Side-chain substitutions in a minibinder against ketosteroid isomerase

The target is ketosteroid isomerase from Mycobacteriales.

Target sequence: MNTAPVLRELAEAFNAGDWSKLREMVSDDVVVVDIAAGGEISTGADAFVRGDQNWRNAFTDFAVEILSVVGDSTHAAGDFILRGTHTGPMPTPWGDIAATGRKVELPFAMFCEVVEGKVAVIRDHYNPALAMSQIGVEPNRA

Starting binder, the first template: SMSVEEEDDGSFTITYDPDEPLTQEEIVLLYEVISQYYPEMNEKAKEKFVKQIKEVAEKFGLDELLEMLQ

In silico complex, binder last:
């Protein structure tokens, strides 16, 4: 059974803000790894949902575009673009950034591992410097 | 207020008003520079940057910046 549809459905639930669906799709002890933060950032389904809520709450006009999703029987990976207007606190590996009103277009990749029909590991890949640049938090260049 | 400027030698210059607190955005900017740029600096650039970060950390009570320099 290919797991790519599972990751696609997870992304669609996140995009829709369907928190009960997201919680249902992950194991009780799901591990979230944020590569930009240097590793594991949470364990547990409630922590996972809160993290996604924090991301979604940072923006209005929020949308996640699914570019592609691939997978085998146990692992899936997807290529996405997060878009929105930065109107709430945006999580970063270095702290939250208050609303700037700027538009964000942030490519990201997500890998997941599926065990007994539930997502057990999520690994997020994105460029935090790009996100910071888009909202105006970047060094000046001489 | 604070600004950070990338120099031609790959180092960074931190300019700030010592009489005004740093905003959250300015603090995050310092974390970003340490995380993304410091590891790639040559030894001379690192020495210049470390001196500046030590001064900022002492002035504003941001000892976490020093922990990131390793």
């Amino acid at each position: 059974m290919n797991t790519a549809p599972v990751l696609r459905e997870l992304a669609e639930a996140f995009n829709a803000g369907d928190w009960s669906k997201l919680r249902e799709m992950v194991s009780d002890d799901v591990v979230v790894v944020d590569i930009a933060a240097g590793g594991e950032i949470s364990t547990g389904a409630d922590a996972f949902v809160r993290g996604d809520q924090n991301w979604r709450n940072a923006f209005t006009d929020f949308a996640v575009e699914i570019l592609s999703v691939v997978g085998d029987s146990t692992h899936a990976a997807g290529d996405f673009i997060l878009r929105g207007t930065h109107t709430g606190p945006m999580p970063t590996p270095w702290g939250d950034i208050a609303a700037t009103g700027r538009k964000v277009e942030l490519p990201f990749a997500m890998f997941c591992e599926v065990v007994e029909g539930k997502v057990a590991v999520i690994r997020d890949h994105y460029n935090p410097a790009l996100a910071m640049s888009q909202i105006g938090v970047e060094p000046n260049r001489a | 207020s604070m600004s950070v400027e990338e120099e031609d030698d790959g180092s960074f210059t931190i300019t700030y008003d010592p009489d005004e607190p740093l905003t959250q955005e300015e603090i995050v900017l310092l974390y970003e520079v340490i995380s993304q740029y410091y590891p790639e600096m040559n030894e001379k650039a690192k020495e210049k940057f470390v001196k500046q970060i030590k001064e900022v950390a002492e002035k504003f009570g941001l000892d976490e910046l020093l922990e990131m320099l390793q």

Every structure and change in binding described here is predicted rather than measured.

1. Once p.Glu25Asn is introduced, the predicted interaction with the target strengthens. Glu25, in the binder's first helix, rests against target Ile97. Asparagine keeps that contact, adds target Ala98 and forms a hydrogen bond to its backbone. A short, neutral amide appears well suited to the exposed main chain of this loop. The mutant becomes the template.

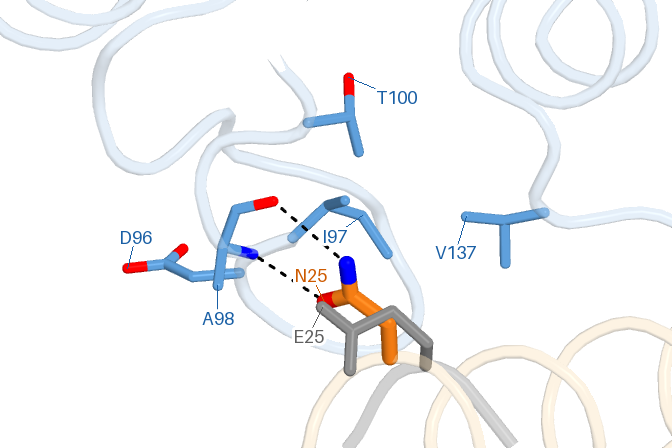
Substitution p.Glu25Asn, with the old side chain in gray, the new one in orange and target Asp96, Ile97, Ala98, Thr100 and Val137 in blue. The close-ups each come from a single predicted structure, whose polar contacts are dashed; the text goes by what most predictions agree on, which may be fewer bonds.

2. Engagement of the target by the p.Val4Trp mutant is predicted to wane sharply. Val4, in the binder's first strand, lies against target Pro139 and makes a main-chain hydrogen bond with target Asn140. With tryptophan, no reliable bound structure emerges, perhaps because the bulky indole holds the backbones apart. Valine stays.

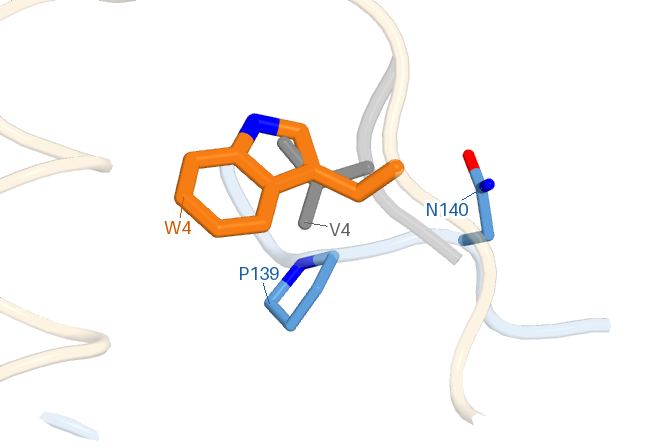
Substitution p.Val4Trp beside target Pro139 and Asn140.

3. Mutant p.Asn25Gln is modelled as a poorer binder than the template. Glutamine still touches target Ile97 but loses Ala98, including the hydrogen bond. Nearby, binder Gln24 switches its hydrogen bond from the backbone of target Asp96 to that of Trp94, while binder Val28 and Glu32 lose target Gly95 and Trp94, respectively. The extra methylene probably misplaces the amide, and asparagine is retained.

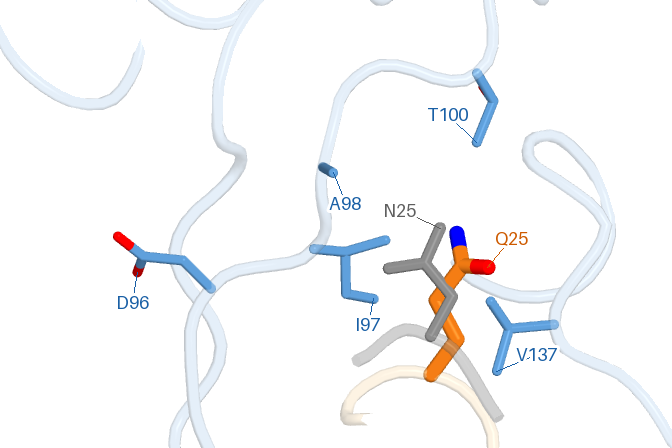
Substitution p.Asn25Gln among target Asp96, Ile97, Ala98, Thr100 and Val137.

4. The binder carrying p.Val28Gln and p.Tyr37Lys is expected to grip the target far less tightly. In the template's first helix, Val28 nestles against target Trp94, Gly95 and Ile97, and Tyr37 grazes target Pro139. The mutant cannot be placed with confidence and is set aside. Both substitutions bring more polar groups to nonpolar surfaces, so either could be responsible.

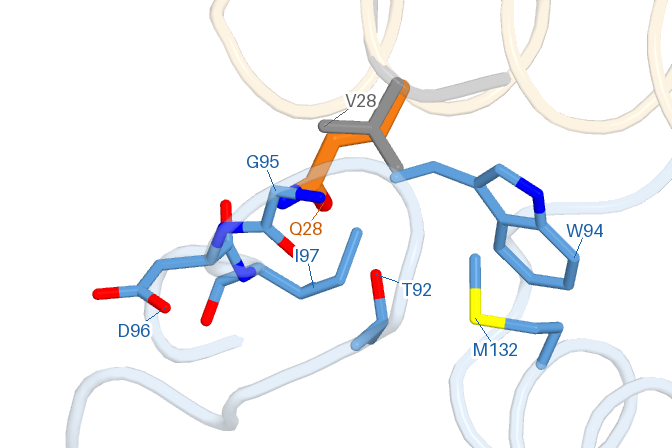
Substitution p.Val28Gln, laid onto the template's pose, near target Trp94, Gly95, Ile97 and Met132.

5. In the p.Glu32Asp mutant, computed binding is weaker than in the template. Both acids touch target Trp94 and Met132 from the first helix, but with aspartate the neighbours suffer: binder Ser35 loses its hydrogen bond to Trp94, binder Gln36 leaves the same residue, and binder Val28 leaves target Gly95. Aspartate offers less nonpolar surface and may seat the helix less well. The template is unchanged.

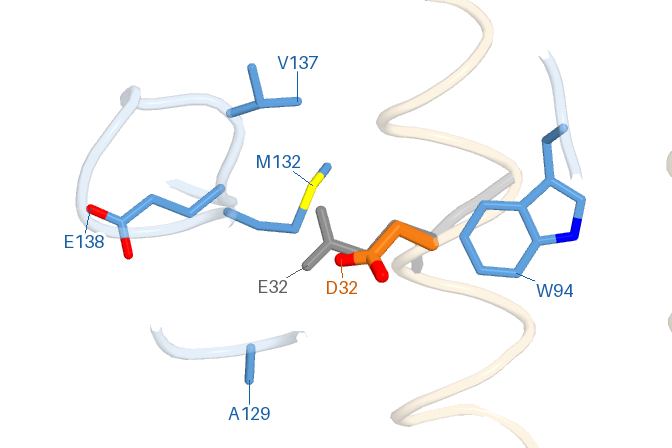
Substitution p.Glu32Asp with target Trp94, Ala129, Met132, Val137 and Glu138.

6. The predicted effect of p.Tyr37Asp on binding, judged against the template, is a large reduction. Binder Tyr37 only brushes target Pro139, yet the mutant has no dependable binding mode. So light a contact does not explain the loss, although the ring might also support the binder's own fold. Tyrosine is kept.

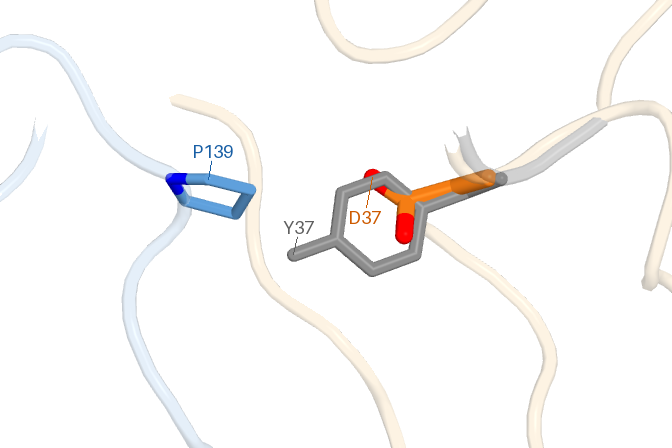
Substitution p.Tyr37Asp, laid onto the template's pose, beside target Pro139.

7. Once p.Glu5Gln and p.Glu6Tyr are introduced, the modelled interaction weakens greatly. In the binder's first strand, Glu5 lies against target Asn140 and Ala142, while Glu6 pairs its backbone with Asn140 and forms a salt bridge to target Arg141. The mutant yields no trustworthy complex and is dropped. Strand pairing may be disturbed, but neither substitution can be singled out.

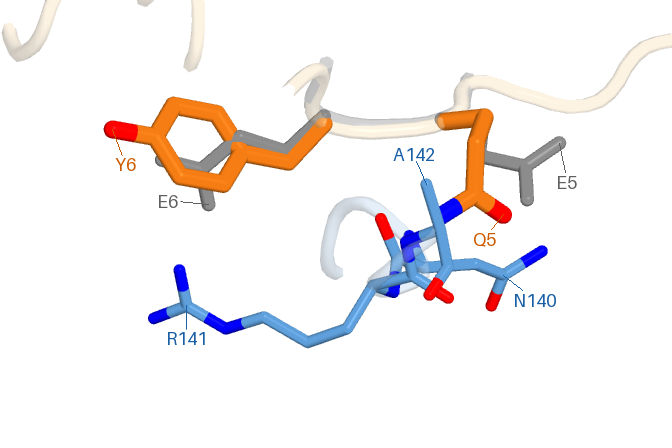
Substitutions p.Glu5Gln and p.Glu6Tyr, laid onto the template's pose, with target Asn140, Arg141 and Ala142.

8. Engagement by the mutant combining p.Glu6Tyr and p.Asn25Tyr is expected to fall steeply. The replaced residues hold different target loops, Glu6 at Asn140 and Arg141, and Asn25 at Ile97 and Ala98. Where the tyrosines would sit is uncertain, and either could disrupt its site. Neither is carried forward.

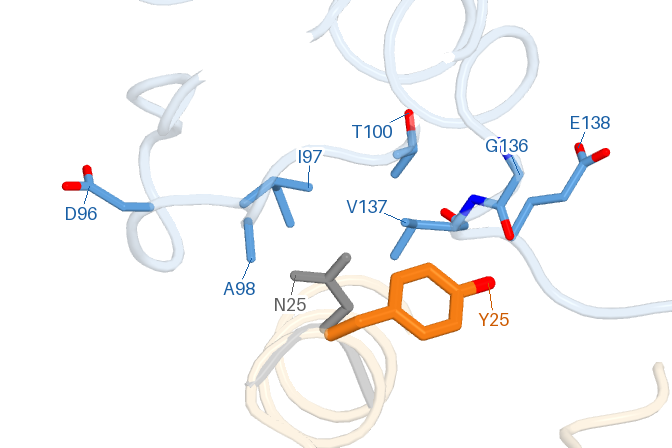
Substitution p.Asn25Tyr, laid onto the template's pose, near target Ile97, Ala98, Thr100 and Val137.

9. Mutant p.Val28Glu behaves in the prediction as a severely compromised binder. Valine fits against target Trp94, Gly95 and Ile97, whereas glutamate gives no well-defined complex. Burying a carboxylate on this hydrophobic patch would probably strip away its water without supplying an opposite charge. The template keeps Val28.

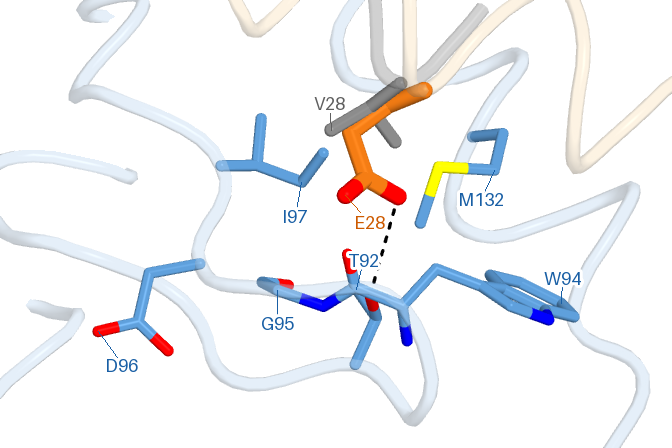
Substitution p.Val28Glu among target Thr92, Trp94, Gly95, Asp96, Ile97 and Met132.

10. The form bearing p.Glu5Lys and p.Phe12Ile is predicted to hold the target much less tightly. Binder Glu5 contacts target Asn140 and Ala142, and Phe12, in the binder's second strand, meets target Pro139. No credible arrangement is found for the mutant, so the template stands. Lysine may be unwelcome near target Arg141, or the proline may need its aromatic partner.

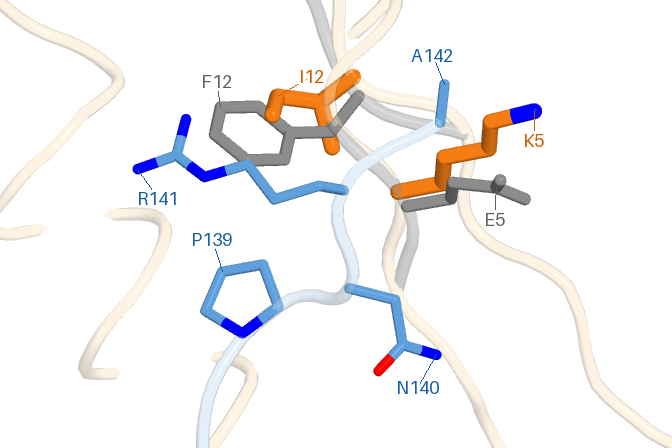
Substitutions p.Glu5Lys and p.Phe12Ile, laid onto the template's pose, with target Pro139, Asn140, Arg141 and Ala142.

11. In the mutant with p.Val4Arg and p.Leu29Ile, computed binding is far weaker than in the template. Binder Val4 engages target Pro139 and Asn140, and Leu29, in the binder's first helix, lies along target Val137 and Glu138. The mutant's placement is unresolved, and it is discarded. A long, charged arginine could upset the strand, or a β-branched isoleucine the helix, but their effects cannot be separated.

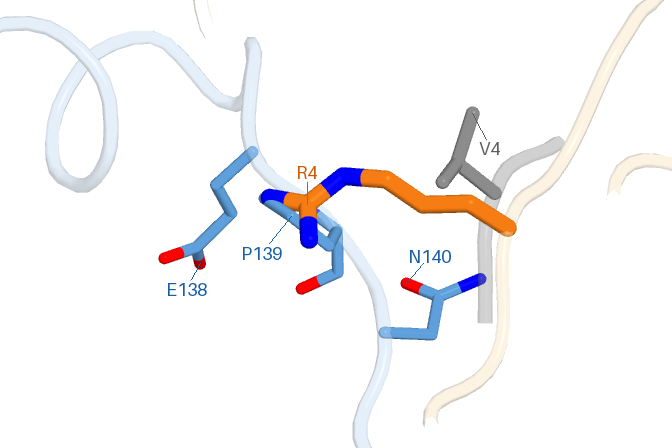
Substitution p.Val4Arg, laid onto the template's pose, beside target Glu138, Pro139 and Asn140.

12. The joint effect of p.Glu32Leu and p.Met68Leu on predicted binding is roughly neutral. Binder Leu32 touches target Trp94 and Met132 as glutamate does, although binder Ser35 no longer presses against Trp94. Position 68, in the binder's third helix, makes no lasting target contact with either residue. The charge at position 32 seems dispensable, but the template is not replaced.

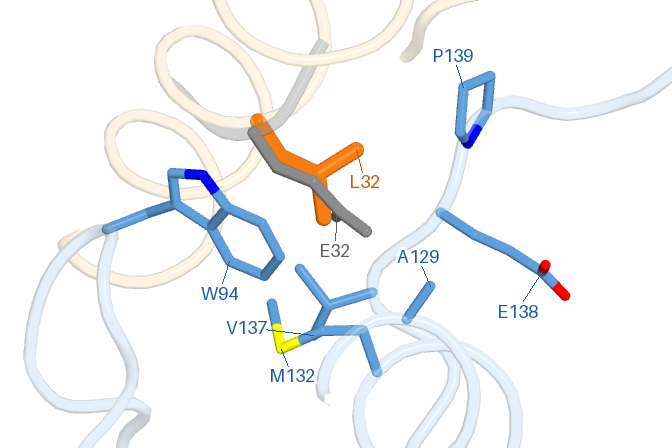
Substitution p.Glu32Leu with target Trp94, Ala129, Met132, Val137, Glu138 and Pro139.

13. Once p.Glu32Gln is introduced, the modelled interaction persists essentially unaltered. Glutamine preserves the contacts with target Trp94 and Met132, while binder Val33 and Ser35 lose their packing against target Pro139 and Trp94, respectively. Since an amide serves as well as an acid of similar size, packing surface probably matters more here than charge. The template remains as it is.

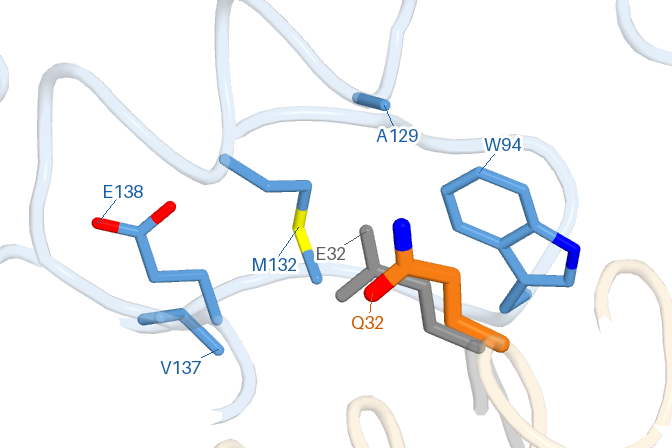
Substitution p.Glu32Gln with target Trp94, Ala129, Met132, Val137 and Glu138.

14. Predicted engagement of the target by the p.Asn25Tyr mutant drops sharply. Binder Asn25 touches target Ile97 and bonds to the backbone of Ala98, whereas tyrosine gives no convincing complex, presumably because its ring is too large for the site. This substitution alone could account for mutant 8, though that does not show p.Glu6Tyr to be harmless. Asparagine stays.

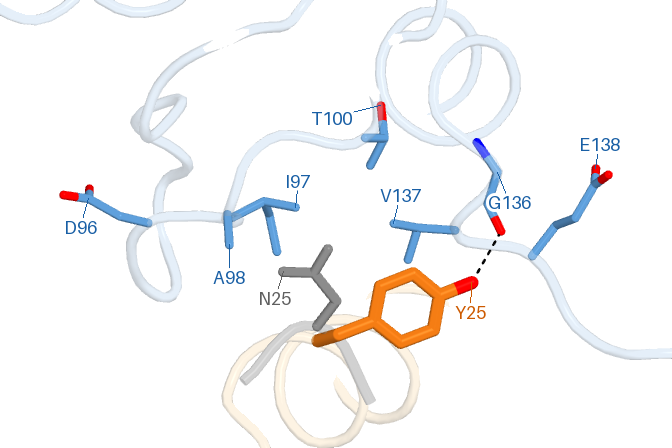
Substitution p.Asn25Tyr near target Asp96, Ile97, Ala98, Thr100 and Val137.

15. Mutant p.Val4Lys is modelled as a much poorer binder. Valine's fit against target Pro139 and its backbone bond to Asn140 give way to an uncertain placement, and the mutant is rejected. Tryptophan and lysine differ in chemistry but are both larger than valine, suggesting that this position needs a compact, strand-favoring residue.

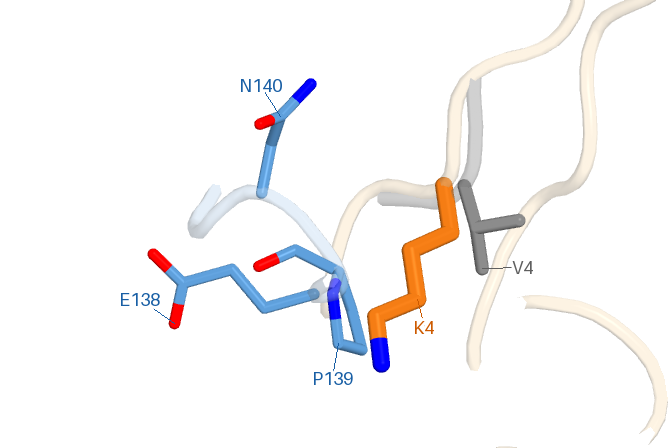
Substitution p.Val4Lys, laid onto the template's pose, beside target Glu138, Pro139 and Asn140.

16. The p.Glu32Tyr form of the binder is predicted to grip the target more tightly. Its target partners are still Trp94 and Met132, but an aromatic ring probably offers a broader face to the indole and the sulfur-containing side chain. This reading fits the series, in which small, polar aspartate does worse, while leucine and glutamine roughly match glutamate. The mutant becomes the template.

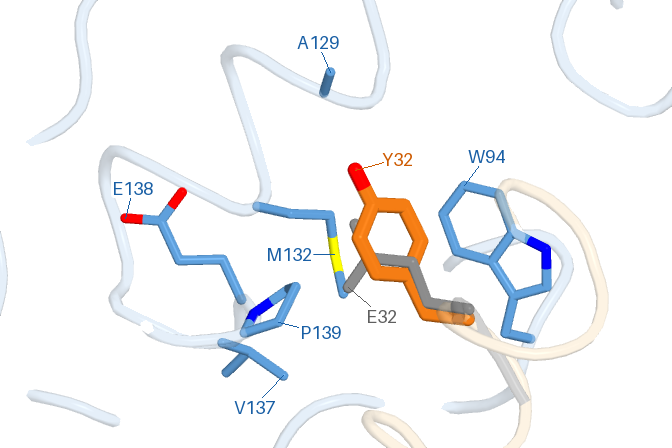
Substitution p.Glu32Tyr with target Trp94, Ala129, Met132, Val137, Glu138 and Pro139.

17. In the mutant with p.Glu5Asp and p.Tyr31Lys, computed binding is stronger than in the template. Where binder Glu5 merely touches target Asn140, aspartate forms a hydrogen bond to it. Lys31, in the binder's first helix, lies against target Trp94 as tyrosine does, and binder Leu29 gains contact with target Pro139. The hydrogen bond may help, as may a cation near the indole, but neither substitution is tested alone. Both enter the template.

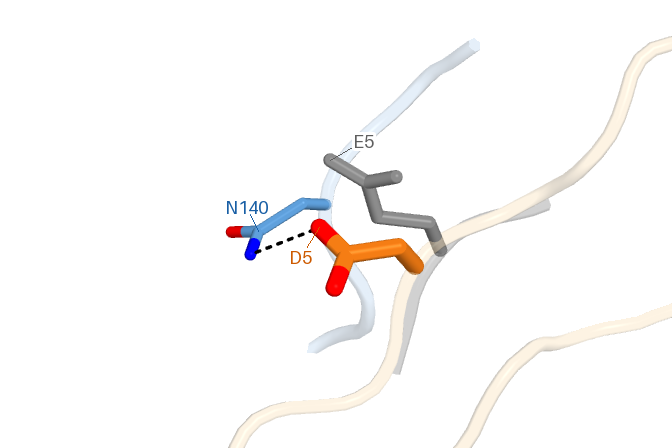
Substitution p.Glu5Asp beside target Asn140.

18. The expected effect of p.Glu6Leu and p.Lys31Gln on binding, judged against the template, is about neutral. Binder Glu6 by now rests against target Arg141 and Ala142 without a salt bridge. Leucine keeps the Arg141 contact and the main-chain bond to target Asn140, and adds a main-chain bond to Ala142. However, binder Gln31 scarcely reaches target Trp94, and binder Leu29 and Tyr32 lose target Pro139. Gains and losses may cancel, and the template is retained.

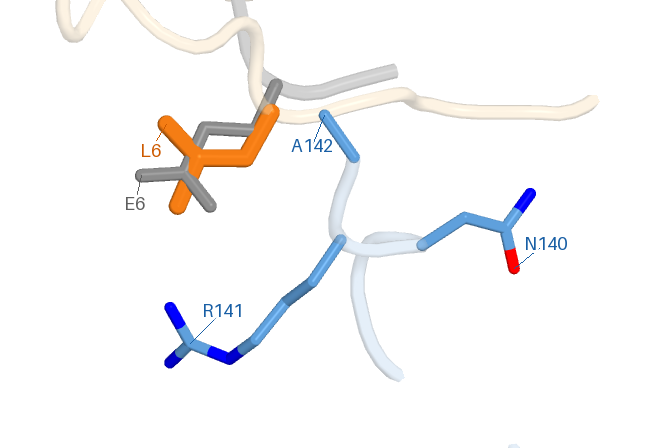
Substitution p.Glu6Leu with target Asn140, Arg141 and Ala142.

The best design overall is mutant 17, which carries p.Glu5Asp, p.Glu25Asn, p.Tyr31Lys and p.Glu32Tyr. It is predicted to bind far better than the starting binder, and its interface is modelled with confidence.

Final sequence: SMSVDEEDDGSFTITYDPDEPLTQNEIVLLKYVISQYYPEMNEKAKEKFVKQIKEVAEKFGLDELLEMLQ

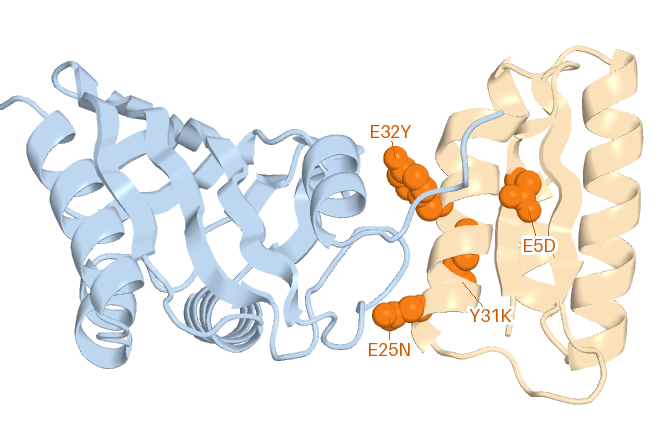
The final complex, with the target in pale blue, the binder in pale orange and side chains that differ from the start as orange spheres.

The predictions favor a binder that holds two target loops at once. Along the loop from Trp94 to Ala98, they favor a short amide at binder position 25 to bond with the Ala98 backbone, nonpolar valine at 28, and an aromatic ring at 32 against target Trp94 and Met132. Binder Lys31, Ser35 and Gln36 also meet Trp94, and binder Gln24 bonds to the backbone of target Asp96.

Along the target loop from Val137 to Ala142, they favor main-chain pairing with Asn140 through binder positions 4 and 6, with compact valine at 4. Binder Phe12, Leu29, Tyr32, Val33 and Tyr37 join that valine in surrounding target Pro139 with nonpolar and aromatic surface. Aspartate at 5 and lysine at 31 are supported only as a pair, and position 6 appears not to need a charge.

The predicted liabilities in the binder are a longer or bulkier residue at 25, a large side chain at 4, glutamate at 28, and aspartate at 32 or 37.